# Shaping a minibinder for a bacterial methyltransferase

The target is a bacterial methylated-DNA--[protein]-cysteine S-methyltransferase.

Target sequence: MRAVGSKFAKPMTYCLFDTAFGVCGIAWREADGADAVPAVTRFQLPEATAAETESTLAELTRAEGAAAPPPVIAEVIEKIRRHFRGDLQDFSEVRVEPEGAGPFALAVYAAARNIPAGQVRSYGELARVLKRPAAARAVGQALGRNPVPLIIPCHRILGASGKLGGFSAHGGIATKARMLQIEGVVPGASGS

Starting binder sequence: MRRRLSSRRFRRLMRRFRALLDRVFGGEIGMRALLEEMRRMTPEEREIFLEVLEAFERAQAAQ

Modelled complex:
């Protein structure tokens, strides 16, 4: 059996919490040392039931169970609650370590995080920001695999053709529409 | 304070929502167009529509 030990990565844990959108979950990696800040590794938008939301997080984190969030994660939870009630928040300073993301995906996520609430971009616009103008499809694939929606605001990137595209991994079209609606997105207005 | 809809107005509203949902899931309109349609709704209608959309999506996923 190949050794997979704690010295490779700190364990992840999670908790569930109520929001105006339903029961959400957040996972984080424990801080390594007194000066380290815990990093958000996954945010789960509501599934059909709270039990499904927890099952998904528990499986993805391989945690034995939920744990109380440390103060910095509790603050993120409260920002999420406020945001989903329409008291829009800035998540740019939240430390994230997107689970399973390679270098290209990380670059996509960093670029997406520059899009403020109330604005949207196309996949092509984001590809151009990355100096990869031919990579719109790859950008979309990376955003579809985004493990930390909202904080990495993949809902703010829309298809240029007007098709809804997938958001199924993140709670579907209703969730995306609700997120954009509370952010005051004006249809037809570009992020330009 | 929510405004109460008559049975006929409610049924008409549900028919309008069903037609919009068919366009959405039929691929006829995208997110920008959906948001434009939602902007023309009252806040109460919008909340009802989003609940209906969510239920419809869950029913589709269950098949």
């Amino acid at each position: 059996m190949r050794a997979v030990g704690s010295k490779f990565a700190k364990p992840m844990t999670y908790c569930l919490f109520d929001t105006a959108f339903g029961v959400c979950g957040i996972a984080w990696r424990e801080a390594d040392g007194a000066d380290a800040v815990p990093a958000v590794t996954r945010f789960q938008l509501p599934e059909a039931t709270a039990a499904e939301t927890e099952s998904t997080l528990a499986e993805l984190t391989r945690a034995e169970g939920a744990a109380a969030p440390p103060p910095v994660i509790a603050e993120v939870i409260e920002k999420i609650r406020r945001h989903f009630r329409g008291d829009l928040q800035d998540f740019s300073e939240v430390r994230v370590e997107p689970e399973g993301a390679g270098p290209f995906a990380l670059a996509v996520y960093a670029a997406a995080r520059n899009i403020p609430a109330g604005q949207v971009r196309s996949y092509g616009e984001l590809a151009r920001v990355l100096k990869r103008p031919a990579a719109a499809r790859a950008v979309g694939q990376a955003l579809g695999r985004n493990p930390v929606p909202l904080i990495i605001p993949c809902h703010r990137i829309l298809g240029a053709s007007g098709k809804l595209g997938g958001f199924s991994a993140h709670g579907g079209i209703a969730t995306k529409a609700r997120m954009l609606q509370i952010e005051g997105v004006v249809p037809g207005a570009s992020g330009s | 304070m929510r405004r109460r809809l008559s049975s006929r107005r409610f049924r008409r509203l549900m028919r309008r929502f069903r037609a919009l949902l068919d366009r959405v899931f039929g691929g006829e309109i995208g997110m920008r167009a959906l948001l434009e349609e939602m902007r023309r709704m009252t806040p109460e209608e919008r909340e009802i529509f989003l609940e209906v959309l969510e239920a419809f999506e869950r029913a589709q996923a269950a098949q």

All structures and outcomes here are computed predictions, and none has been tested in the lab.

## The binder's helices and the surface around target Leu158

The first candidate changes binder Met14 to Glu and is predicted to impair binding, so the starting design remains the parent sequence. Neither side chain at this helix 1 position keeps contact with the target, which leaves the loss unexplained by the interface.

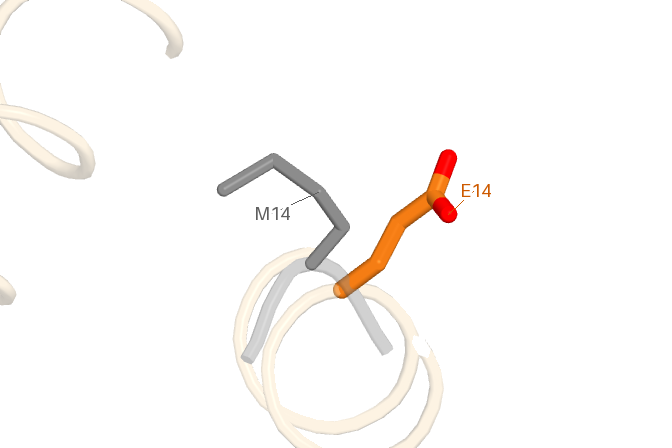
Binder Met14 to Glu, with the old side chain gray and the new one orange; target residues, blue in close-ups, are too distant to appear. The close-ups each come from a single predicted structure, whose polar contacts are dashed; the discussion ignores those that don't recur across predictions.

Combining Leu35 to Tyr, Leu50 to Ala and Glu51 to Lys is predicted to impair binding severely. In the parent sequence, Leu35 on helix 2 nestles among target Ala177, Leu180, Val185 and Pro187. On helix 3, Leu50 leans on target Arg178, which Glu51 just reaches. The candidate cannot be placed reliably on the target. Crowding by tyrosine, lost packing at alanine or repulsion between lysine and Arg178 could each contribute.

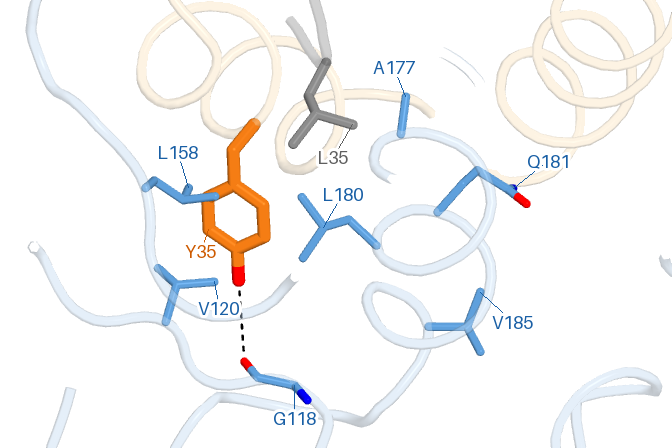
Binder Leu35 to Tyr, with target residues including Leu158, Ala177, Leu180 and Val185.

Ile29 to Leu, Arg32 to Phe and Glu54 to Asp together are predicted to improve binding, and all three enter the parent sequence. On helix 2, Arg32 rests against target Leu158, whereas Phe32 also covers Val120, Gly162, Val185, Val186 and Pro187. Binder positions 29, in the loop, and 54, on helix 3, only graze the target before and after. An uncharged ring plausibly suits this nonpolar patch better than arginine, but no single replacement can take the credit.

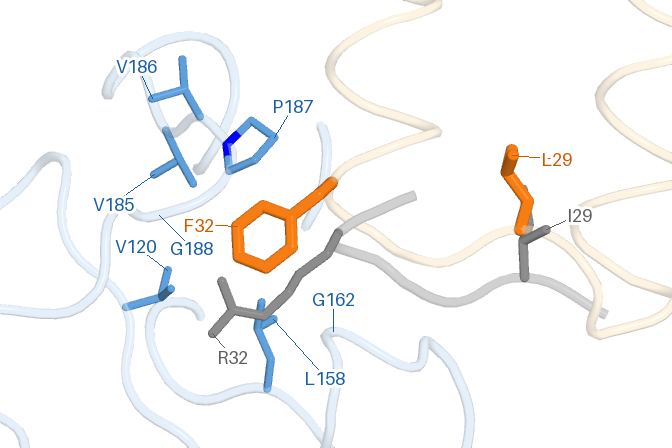
Binder Arg32 to Phe and Ile29 to Leu, with target residues including Val120, Leu158, Val185 and Pro187.

With Arg40 to Lys, predicted binding is essentially unchanged, and the parent sequence keeps arginine. The replacement preserves the positive charge at a helix 2 position that has no lasting target contact either way.

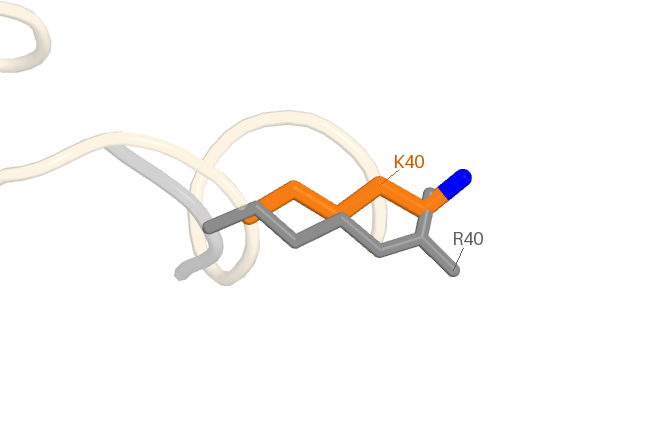
Binder Arg40 to Lys, with no target residue near enough to draw.

Changing Ala59 to Arg also leaves predicted binding level and is not kept. Neither residue engages the target from this spot on helix 3. Elsewhere, binder Arg58 gains contact with target Ala48, while binder Arg39 loses its hydrogen bond to the backbone of target Val185.

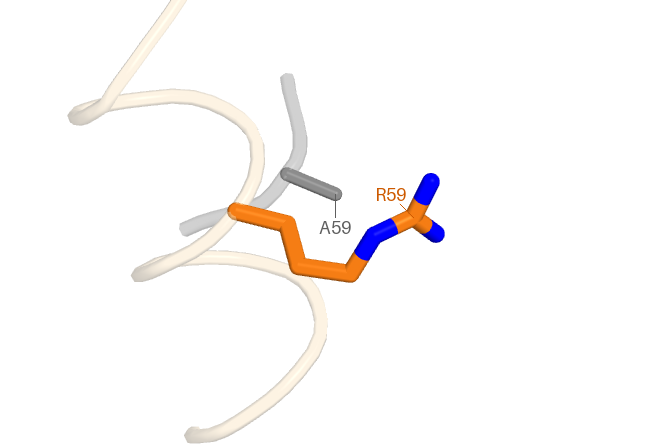
Binder Ala59 to Arg, with no target residue in range.

Ile48 to Arg makes little difference to predicted binding, so isoleucine stays. Trading a branched hydrocarbon for a charge is a substantial chemical change, but neither side chain settles against the target from this part of helix 3.

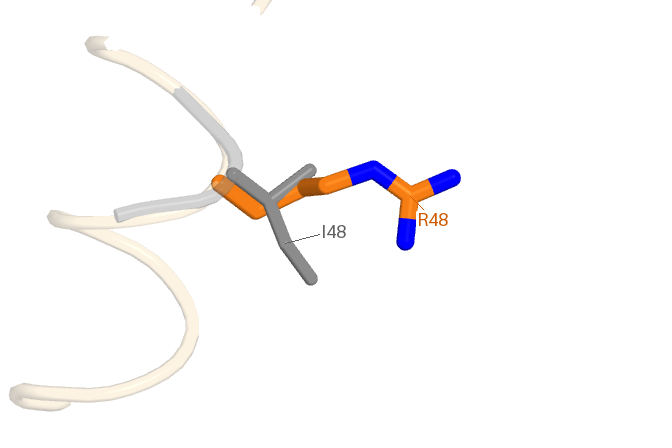
Binder Ile48 to Arg, too far from the target for its residues to appear.

## Around the target loops at Gly162 and Gly171

The replacement Gly30 to Tyr is predicted to impair binding. Glycine, in the loop between binder helices 1 and 2, brushes target Gly162 and Leu164, while tyrosine makes fuller contact with Gly162 and Lys163. More contact is not always better: the loop may need a small residue to turn comfortably beside the target.

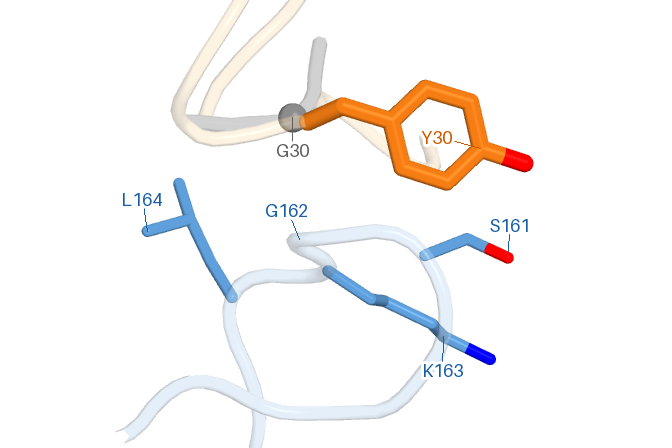
Binder Gly30 to Tyr beside target Ser161, Gly162, Lys163 and Leu164.

The candidate carrying Arg9 to Glu is predicted to bind about as well as the parent sequence and is set aside. This charge reversal on helix 1 involves no steady target contact. The hydrogen bond from binder Arg39 to target Val185 disappears again, suggesting that it contributes little.

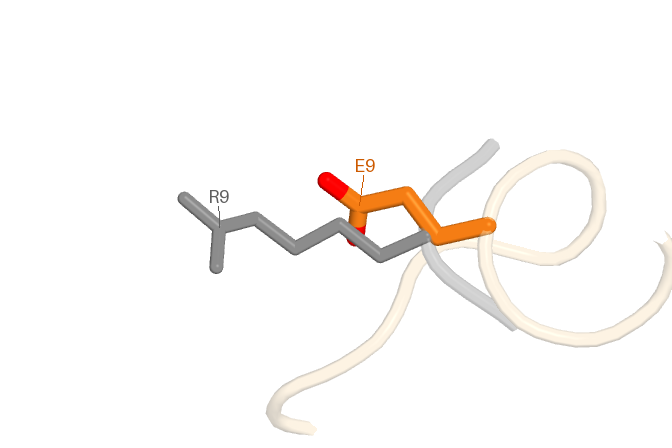
Binder Arg9 to Glu, with no target residue close enough to show.

Asp54 to Asn has no appreciable effect on predicted binding, and aspartate remains. Both side chains skim target Gly171 and Ala174, so the negative charge appears unimportant here. Binder Arg39 once more loses its bond to target Val185.

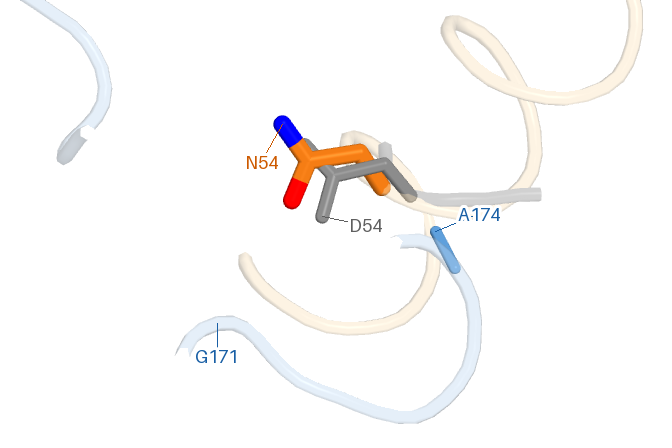
Binder Asp54 to Asn near target Gly171 and Ala174.

Making Phe25 to Tyr, Leu29 to Lys and Met31 to Gln at once is predicted to impair binding. Met31, on helix 2, lies against target Leu158, Leu164, Lys176, Ala177 and Leu180, and shares a backbone hydrogen bond with Gly162. Gln31 instead forms hydrogen bonds with target Gly159 and Lys176, and gives up Ala177 and Leu180.

The binder also shifts. Its Gly27 bonds to the backbone of target Gly162, and its Phe32 trades target Gly162, Val185 and Val186 for Ser122 and Gly159. Binder positions 25 and 29 make only glancing contact throughout. The new polar bonds may not repay the lost nonpolar packing, though the replacements' effects cannot be separated.

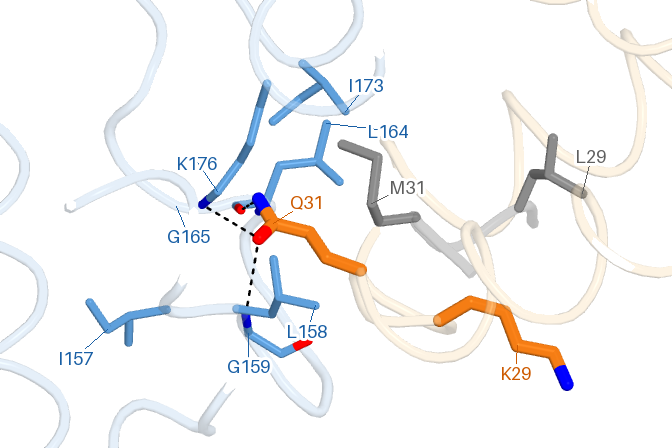
Binder Met31 to Gln and Leu29 to Lys, with target residues including Leu158, Gly159, Leu164 and Lys176.

Predicted binding holds steady with Arg8 to Ala, which is not carried forward. Neither the long charged side chain nor the methyl group maintains a target contact from helix 1.

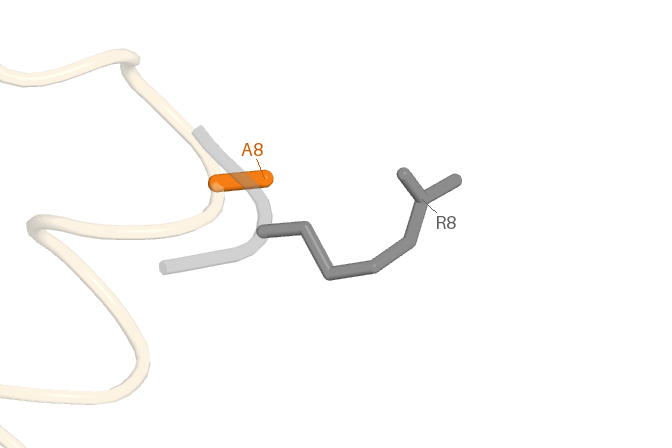
Binder Arg8 to Ala, with no target residue within drawing distance.

## The target helix from Ile173 and its flanking loops

A candidate with Leu34 to Gln, Leu35 to Lys and Leu53 to Ala is predicted to impair binding greatly. In the parent sequence, Leu35 sits against target Ala177, Leu180, Gln181 and Val185, Leu53 covers target Ile173 and Ala174, and Leu34 lightly meets target Ile173 and Ala177. No dependable bound arrangement emerges for the candidate. Making these leucines polar, charged or small probably dismantles a hydrophobic face, although the share of each is unknown.

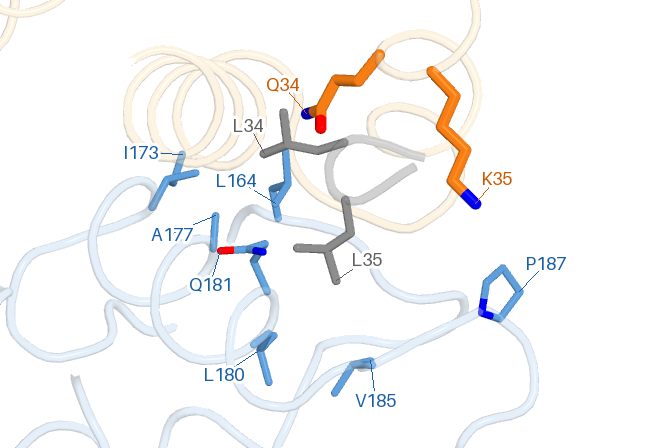
Binder Leu35 to Lys and Leu34 to Gln, overlaid on the parent's pose, with target residues including Ile173, Ala177, Leu180 and Val185.

Phe32 to Leu leaves predicted binding about the same, and phenylalanine stays. Of the broad target patch under the ring, leucine retains only Leu158. The ring's wider reach therefore seems dispensable. The earlier gain may reflect removing arginine, or the accompanying replacements at binder positions 29 and 54.

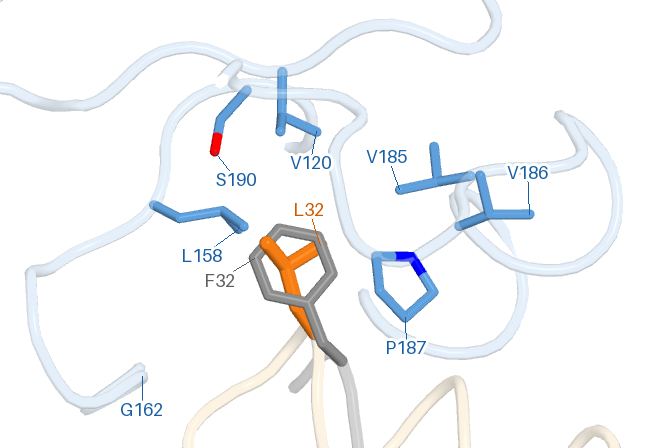
Binder Phe32 to Leu, with target residues including Val120, Leu158, Val186 and Pro187.

On its own, Glu57 to Met is predicted to impair binding sharply. From helix 3, glutamate touches target Gly172 and Ile173 and forms hydrogen bonds to the backbone of Ile173 and Ala174. Methionine contacts target Ala169 and Ile173 but makes neither bond. Ile173 and Ala174 begin a target helix, where exposed backbone NH groups welcome a carboxylate, so losing this cap is the likely cause.

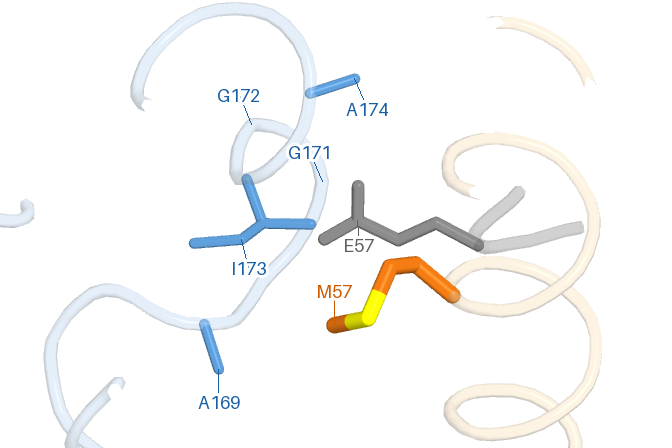
Binder Glu57 to Met beside target Ala169, Gly171, Gly172, Ile173 and Ala174.

Together, Val24 to Met, Gly30 to Ser and Phe32 to Ile are neutral for predicted binding, and none is adopted. Met24 on helix 1 meets target Leu164 as valine does, Ser30 settles against target Gly162, and Ile32 keeps only target Pro187. Binder Arg39 loses its bond to target Val185. These positions seem to tolerate such changes, though gains and losses could be cancelling.

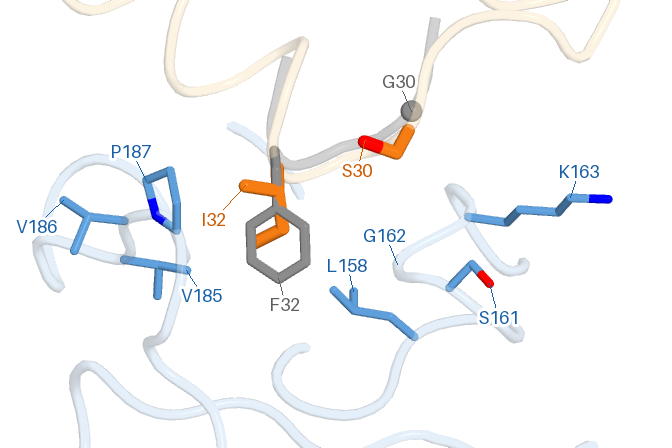
Binder Phe32 to Ile and Gly30 to Ser, with target residues including Leu158, Gly162 and Pro187.

Changing Gly30 to Met is predicted to impair binding. Methionine presses on target Gly162, which glycine only grazes, while binder Leu29 and Arg58 gain packing against target Leu164 and Ala48, respectively. These added contacts do not explain the loss. A size limit in the loop would fit both bulky residues faring poorly while serine, in combination, is tolerated.

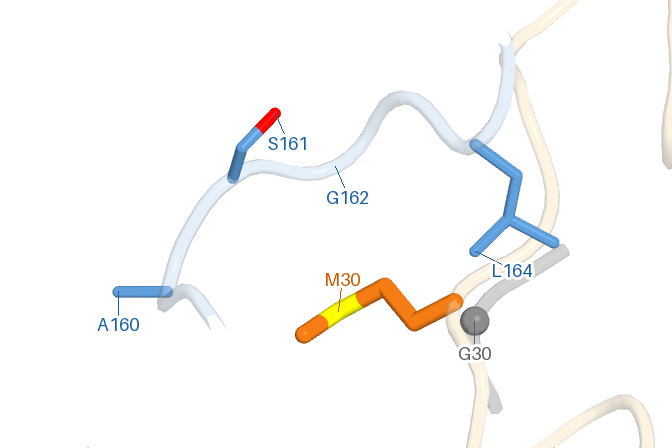
Binder Gly30 to Met near target Ala160, Ser161, Gly162 and Leu164.

The replacement Phe56 to Tyr is predicted to improve binding and joins the parent sequence. It adds a hydroxyl group on helix 3, next to binder Glu57. Neither ring has a persistent target contact, so the contacts offer no reason for the gain.

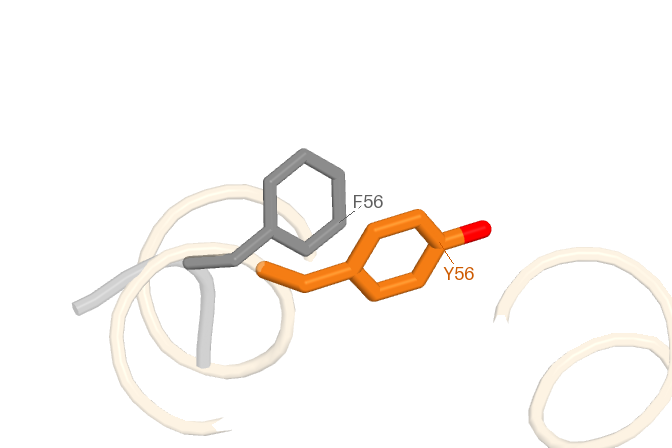
Binder Phe56 to Tyr, with no target residue near enough to include.

## The whole interface

The best design carries Ile29 to Leu, Arg32 to Phe, Glu54 to Asp and Phe56 to Tyr. It is predicted to bind far better than the starting design, with a confidently modelled interface.

Final binder sequence: MRRRLSSRRFRRLMRRFRALLDRVFGGELGMFALLEEMRRMTPEEREIFLEVLDAYERAQAAQ

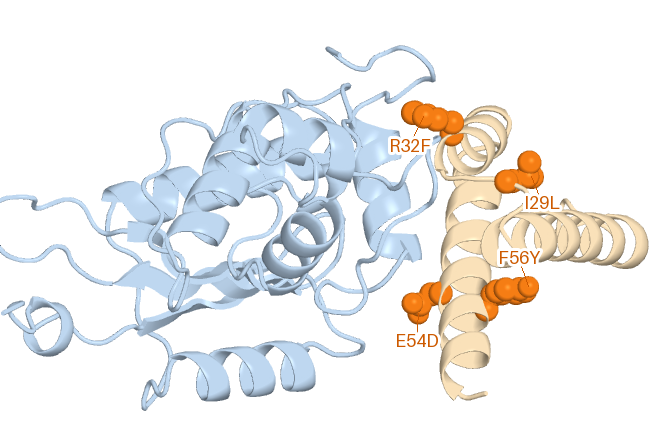
The final complex, with the target pale blue, the binder pale orange and the side chains that differ from the start as orange spheres.

The predictions favor a hydrophobic face paired with a well-placed polar anchor. The clearest single requirement is at binder position 57, where glutamate accepts a hydrogen bond from the backbone of target Ile173 and nonpolar methionine is a poor substitute.

Binder Met31 and Leu35 cover the target surface around Ala177 and Leu180, while binder Leu50 and Leu53 lie along target Ile173, Ala174 and Arg178. Sizeable aliphatic side chains appear to suit these positions, though the evidence comes from combined replacements. Binder Val24 extends the face to target Leu164, and binder Met38 and Arg46 meet target Gln181. At binder position 32, a nonpolar residue fares well and need not be aromatic. Position 30 favors a small residue, and position 56 favors tyrosine over phenylalanine.

The predictions argue against losing the Glu57 anchor, putting bulk at position 30, or stripping the contact face of its leucines and methionine. Most replacements away from the target change little, but binder positions 14 and 56 show that a residue can affect predicted binding without any steady contact.